Engineer: What is the target?

Analyst: Competence protein ComFB, from Bacillales, or possibly one domain of it. Every structure and binding effect here is computed, not measured.

Engineer: The target sequence is MPIYNVMEEIVKNVLDENIEQLHLSCTCKRCRNDILAISLNKLPPHYIVNKDSSPYIRAAYTADRQGATNILSTVIQAAEIVAKNKRCGN

My starting nanobody, numbered sequentially along the chain, is QVQLQESGGGLVQAGDSLRLSCTTSGSTSSILTVGWFRQAPGEEREFGASISIYGEINYADSVKGRFTISRDNAKNTVYLQMNSLKAEDTAVYYCAALARPSPYTPGLREYWGQGTQVTVSS

Folding the sequences together gives this model.
Amino acid sequence: MPIYNVMEEIVKNVLDENIEQLHLSCTCKRCRNDILAISLNKLPPHYIVNKDSSPYIRAAYTADRQGATNILSTVIQAAEIVAKNKRCGN
Amino acid sequence: QVQLQESGGGLVQAGDSLRLSCTTSGSTSSILTVGWFRQAPGEEREFGASISIYGEINYADSVKGRFTISRDNAKNTVYLQMNSLKAEDTAVYYCAALARPSPYTPGLREYWGQGTQVTVSS
Repeated sequence: MPIYNVMEEIVKNVLDENIEQLHLSCTCKRCRNDILAISLNKLPPHYIVNKDSSPYIRAAYTADRQGATNILSTVIQAAEIVAKNKRCGN
Repeated sequence: QVQLQESGGGLVQAGDSLRLSCTTSGSTSSILTVGWFRQAPGEEREFGASISIYGEINYADSVKGRFTISRDNAKNTVYLQMNSLKAEDTAVYYCAALARPSPYTPGLREYWGQGTQVTVSS
């Protein structure tokens, strides 16, 4: 029975929405995934069993102004880490 | 802390309408989203509809077009208008809220009401 961490979608959306403003030297799939992994490891997960409640949970995170600021700050810090130590070979 | 109290359940005929209310109290300013869930006997609890403090509304496919969620902030109440009710809508309906109880809490906290029975006879 699969479990789902709703934070994966939320963090991915934050990165995608802000990727141009981050001015990354590399935006390849590997660098984006490295940013996501670092970000997710620094954020509390929100696991669910039934994805049907995901819209309810995502809406709460969207409405959570302080939480949104914390997620974005985490993504920015992760992007800086990846920029200094790229693993993609580019 | 957040408390939720459902009301408005009852016995109705198929095709009828019914409006459920979820009244919130306590630390209501910490609430981010209120949702309605339902659970039929022997079934898993399932999501029905939700509304956020900024008005984002989501519906499960099973109720889309028949159910409408709305809120009255002055009354701290969220409503579920249920139209064209079917026997398969028979369930205990629960309201739930997600909140950030303090600025120092890294995650969200979920609160539940005790439920209200809706029975739809054919």

Where does it sit?

Analyst: On a mostly helical patch, with its three CDR loops and framework residues Phe37 and Phe47 gathered around target Tyr56, Ala60 and their neighbors. Binder Arg100 forms a salt bridge with target Asp64.

Engineer: In CDR3, Pro106 and Gly107 only graze target Pro44. Is binding diminished in the P106I, G107L variant?

Analyst: No, it is predicted to be enhanced, and this becomes the working design. Ile106 meets target Pro44 and Ile71, Leu107 meets Pro44 and His46, and binder Leu108 gains a backbone hydrogen bond to target Tyr61. The pair probably buries more nonpolar surface.

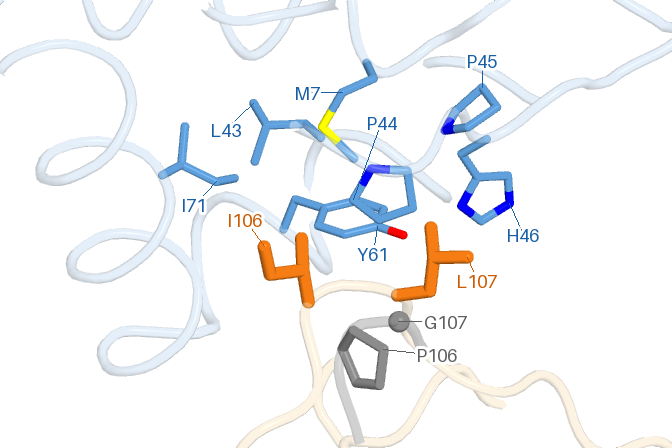
P106I and G107L near target Pro44, His46 and Ile71, with old side chains gray, new ones orange and target residues blue. Here and below, any dashes link polar atoms that lie close in one sampled model; the description keeps to bonds found in a majority of the models.

Engineer: CDR1's Leu32 contacts target Ala60, Ala63 and Asp64, and CDR3's Leu98 contacts Tyr56, Ile57 and Ala60. Is L32V with L98G an upgrade or a downgrade?

Analyst: A large predicted downgrade, with no reliable bound structure. Shrinking both leucines likely strips away central hydrophobic contact.

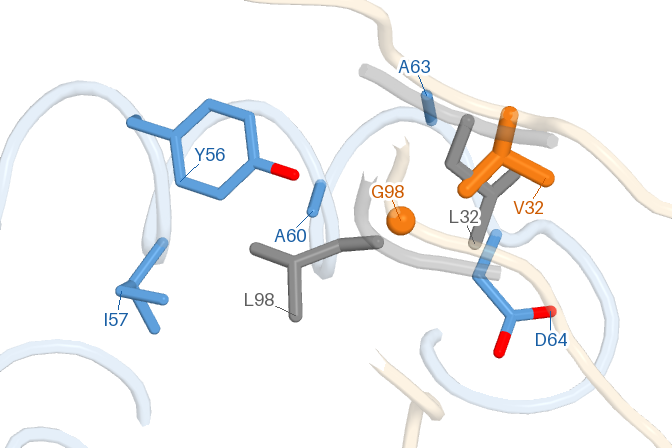
L32V and L98G beside target Tyr56, Ile57, Ala60, Ala63 and Asp64.

Engineer: CDR3's Ala96 and Ala97 have little contact with target Tyr56. Is the A96R, A97F variant worth synthesizing for tighter binding?

Analyst: No, predicted binding is far worse, and its placement is uncertain. These bulky residues may crowd the base of the loop.

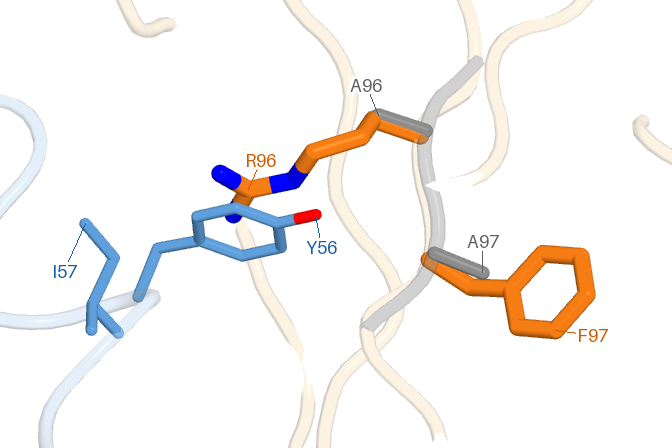
A96R and A97F laid onto the earlier design's pose, near target Tyr56 and Ile57.

Engineer: CDR1's Thr33 touches target Tyr56 and Ala60, hydrogen bonding to the latter's backbone. Binder Leu107 touches target Pro44 and His46. Would T33Y with L107H be a gain or a loss?

Analyst: A large computed loss, without a trustworthy pose. Tyrosine may be too big so near the helix, or histidine too polar for its spot.

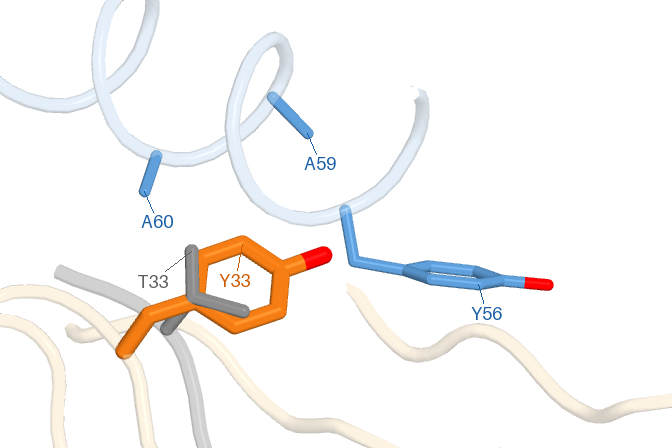
T33Y beside target Tyr56, Ala59 and Ala60.

Engineer: CDR1's Gly35 brushes target Tyr56, and CDR2's Asn58 rests on target Pro55. Do G35Y and N58I diminish binding?

Analyst: Yes, severely in the prediction, which settles on no convincing complex. A ring replacing glycine could take space target Tyr56 needs, though isoleucine may also contribute.

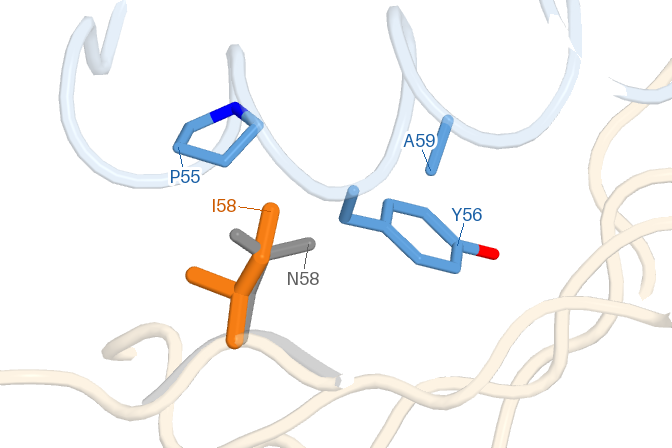
N58I laid onto the earlier design's pose, near target Pro55, Tyr56 and Ala59.

Engineer: CDR2's Ser52 hardly reaches target Ala59. Is S52T an upgrade or a downgrade?

Analyst: Neither; it is a predicted sideways move, so Ser52 stays. Thr52 contacts target Ala59, but binder Glu56 loses that residue and binder Ile53 loses target Ala63. The changes seem to cancel.

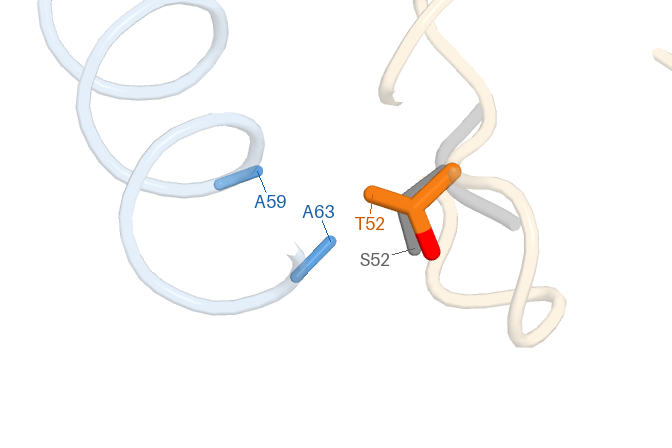
S52T beside target Ala59 and Ala63.

Engineer: Back to binder Thr33, with its contact to target Tyr56 and hydrogen bond to Ala60. Is T33A worth synthesizing?

Analyst: Likely yes: predicted binding improves, and it joins the working design. Ala33 touches both residues without that bond, while binder Leu98 gains a backbone hydrogen bond to target Tyr56. A methyl group may suit this close, nonpolar spot better than a buried hydroxyl.

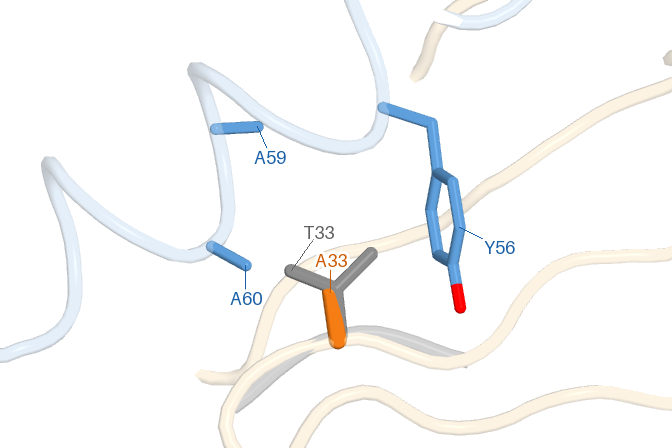
T33A beside target Tyr56, Ala59 and Ala60.

Engineer: CDR2's Glu56 lies against target Ala59, while CDR3's Tyr104 makes no lasting contact. Would E56R with Y104G be a gain or a loss?

Analyst: A predicted gain, and both enter the working design. Arg56 still touches target Ala59, and Gly104 stays clear. Binder Ile106 trades target Asn70 for Met7, Arg100 leaves target Gln66, and Leu98's backbone bond disappears. These shifts don't clearly explain the gain or credit either mutation.

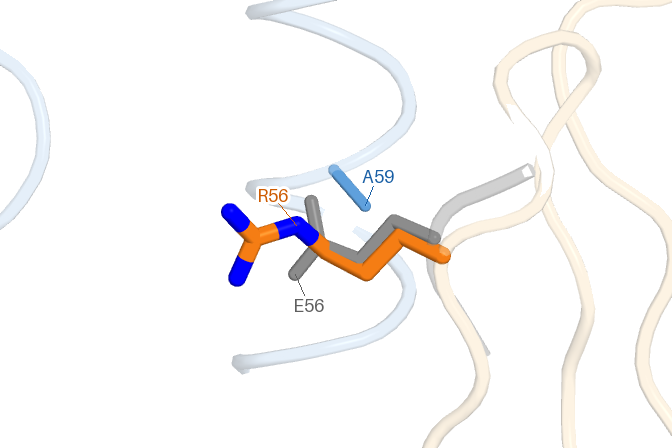
E56R beside target Ala59.

Engineer: Binder Ala33 meets target Tyr56 and Ala60, and Ile106 meets target Met7, Pro44 and Ile71. Do A33V and I106P diminish binding?

Analyst: Yes, modelled binding falls. Val33 keeps alanine's partners, but Pro106 only skims target Pro44. Binder Arg56 gains a hydrogen bond to target Thr62 while nearing the like-charged target Arg58. Losing isoleucine's hydrophobic reach is a plausible cause.

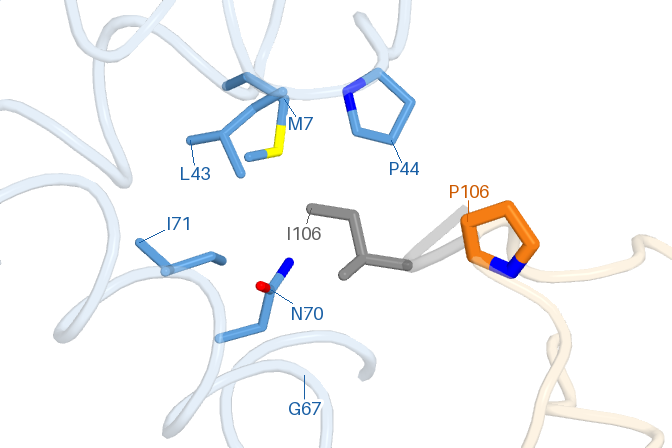
I106P among target Met7, Pro44 and Ile71.

Engineer: Binder Leu32 sits against target Ala60, Ala63 and Asp64, and binder Arg56 against Ala59. Is L32H with R56M an upgrade or a downgrade?

Analyst: A steep predicted downgrade. Both replacements keep the same partners, though binder Ile106 loses target Met7. Histidine may be too polar beside the alanines, but the contacts explain little.

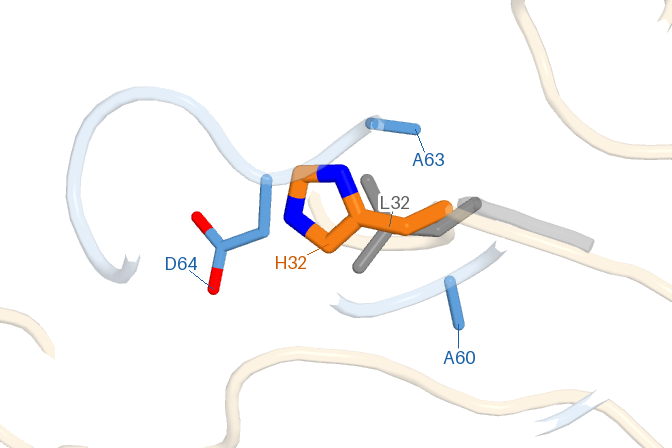
L32H beside target Ala60, Ala63 and Asp64.

Engineer: CDR2's Tyr54 contacts target Ala63, and binder Ile106 spans target Met7, Pro44 and Ile71. Is Y54D with I106P worth synthesizing?

Analyst: No, it is expected to bind far worse. Asp54 still reaches target Ala63, but Pro106 scarcely touches Pro44, and binder Leu108 loses its bond to target Tyr61. Either the new charge or the lost hydrophobic contact could be responsible.

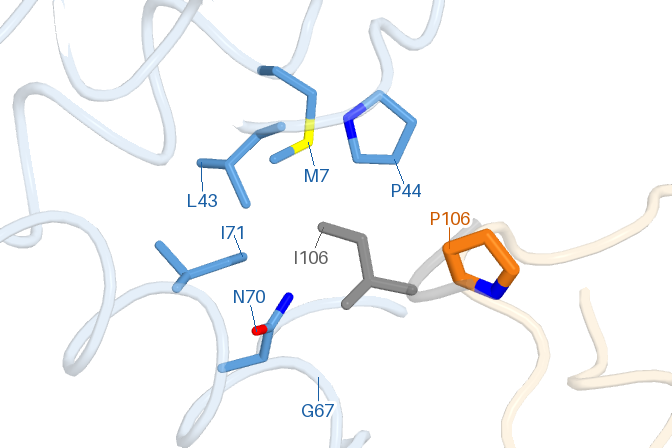
I106P near target Met7, Pro44 and Ile71.

Engineer: Would I106P alone, replacing that same isoleucine, be a gain or a loss?

Analyst: A large predicted loss. Contact with target Met7 and Ile71 vanishes, as does binder Leu108's backbone bond. Proline probably cannot fill the patch and may constrain the loop. This could account for the previous result without Y54D; why the drop is milder alongside A33V is unclear.

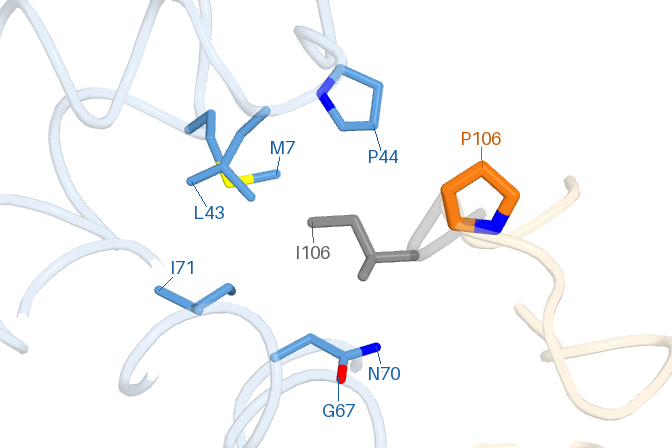
I106P with target Met7, Leu43, Pro44 and Ile71.

Engineer: Binder Asn58 leans on target Pro55. Is binding diminished in the N58M variant?

Analyst: Yes, the prediction is weaker. Met58 keeps that contact, but binder Arg56 loses target Ala59. The longer side chain may disturb its CDR2 neighbor.

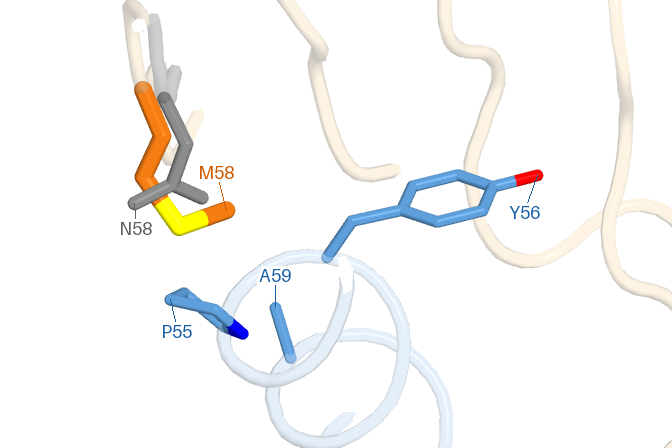
N58M near target Pro55, Tyr56 and Ala59.

Engineer: Binder Ala33 adjoins target Tyr56 and Ala60, and binder Arg56 adjoins Ala59. Is A33F with R56I an upgrade or a downgrade?

Analyst: A major computed downgrade, with no dependable binding position. Phenylalanine likely crowds the helix, though R56I's share is unknown.

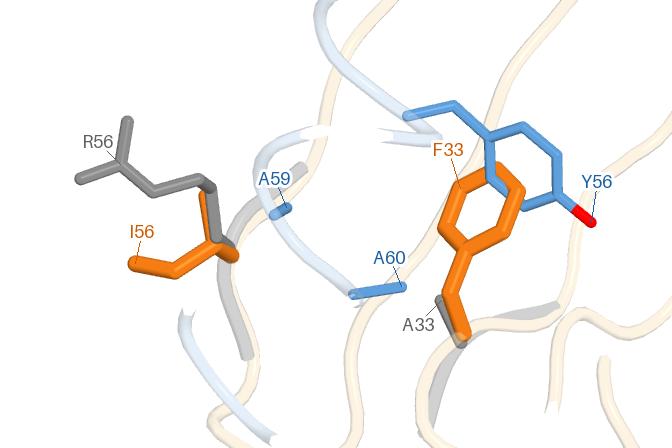
A33F and R56I laid onto the earlier design's pose, near target Tyr56, Ala59 and Ala60.

Engineer: Take that same Ala33, plus binder Tyr54 on target Ala63. Is A33Y with Y54P worth synthesizing?

Analyst: No, predicted binding is much worse. Tyr33 adds target Ala59 to its partners, but Pro54 loses steady contact, and binder Leu32, Ile53 and Arg56 each lose a target alanine. The ring may wedge the surfaces apart, or proline may distort CDR2.

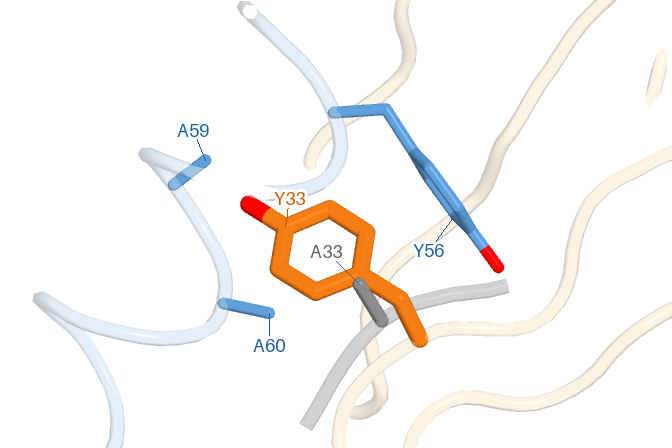
A33Y against target Tyr56, Ala59 and Ala60.

Engineer: Binder Leu98 covers target Tyr56, Ile57 and Ala60. Leu108 touches target Ala60 and Tyr61, with a backbone bond to the latter. Would L98A with L108Y be a gain or a loss?

Analyst: A heavy predicted loss. Ala98 retains only target Tyr56, and Tyr108 only Tyr61, without that bond. New backbone hydrogen bonds, including Ala98's to target Tyr56, apparently cannot replace the leucines' fit around Ala60.

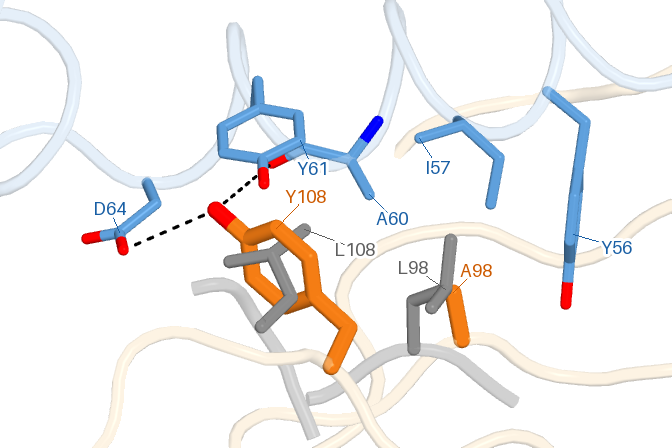
L98A and L108Y near target Tyr56, Ile57, Ala60 and Tyr61.

Engineer: Along with that Leu98, take CDR3's Pro101, which grazes target Asp64. Do L98F and P101L diminish binding?

Analyst: Yes, greatly in the model. Phe98 keeps leucine's partners and adds target His46, while Leu101 makes no stable contact. Binder Ile106 loses target Met7, and Leu108 its backbone bond. Either ring bulk or losing proline's rigidity may shift CDR3.

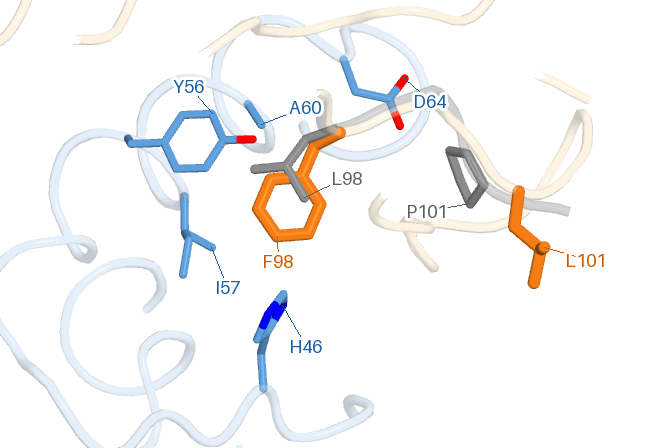
L98F and P101L near target His46, Tyr56, Ile57, Ala60 and Asp64.

Engineer: Is L98I alone, at that spot against target Tyr56, Ile57 and Ala60, an upgrade or a downgrade?

Analyst: A predicted downgrade. Ile98 keeps those partners, but binder Ile106 swaps target Met7 for Asn70. Isoleucine matches leucine's size and branches nearer the backbone, so shape probably matters.

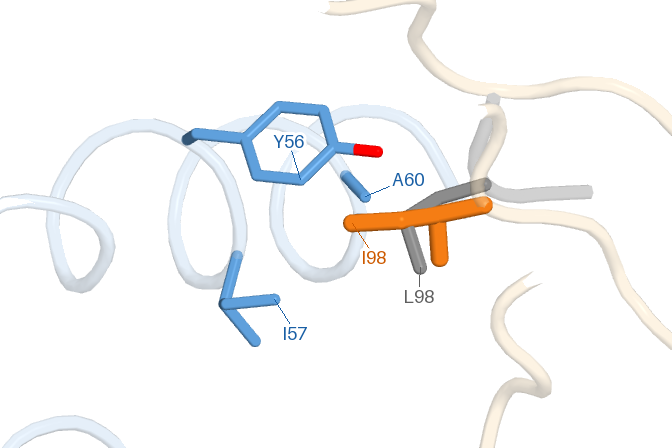
L98I beside target Tyr56, Ile57 and Ala60.

Engineer: Is L98W, replacing the same leucine, worth synthesizing?

Analyst: No, it is predicted to bind far worse. Trp98 adds target His46 to leucine's partners, yet binder Ile106 again loses target Met7. The large ring probably displaces the loop, so extra contact need not mean a better fit.

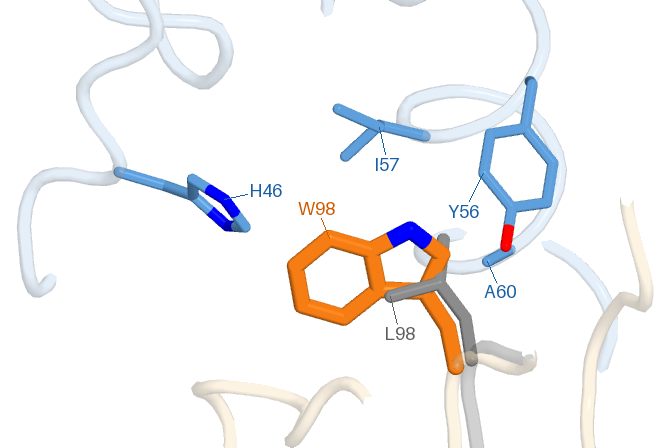
L98W near target His46, Tyr56, Ile57 and Ala60.

Engineer: Which design is best overall?

Analyst: The working design with T33A, E56R, Y104G, P106I and G107L. Its predicted binding is far better than the start's, and its interface is modelled with confidence. Its sequence is QVQLQESGGGLVQAGDSLRLSCTTSGSTSSILAVGWFRQAPGEEREFGASISIYGRINYADSVKGRFTISRDNAKNTVYLQMNSLKAEDTAVYYCAALARPSPGTILLREYWGQGTQVTVSS

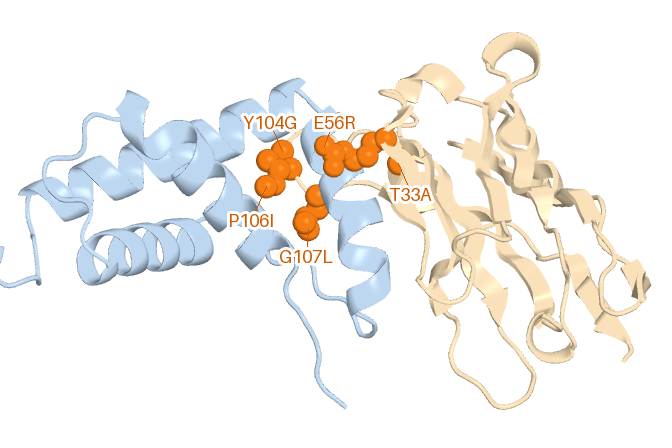
The final complex, with the target pale blue, the binder pale orange and side chains that differ from the start as orange spheres.

Engineer: So what does this target want from a binder?

Analyst: The predictions favor a close, largely nonpolar fit around target Tyr56, Ile57, Ala60 and Tyr61. On the binder, that means leucine at 98 and alanine at 33, supported by Leu32, Leu108, Phe37 and Phe47. They also favor Ile106 reaching target Met7, Pro44 and Ile71, with Leu107 alongside. Binder Arg100 keeps its salt bridge to target Asp64, and Arg56 and Gly104 are supported only as a pair.

On the binder, they argue against proline at 106, methionine at 58, and isoleucine or tryptophan at 98. Shrinking residue 98, or adding bulk at 33, 35, 96 or 97, also looks risky, though that evidence comes only from paired mutations.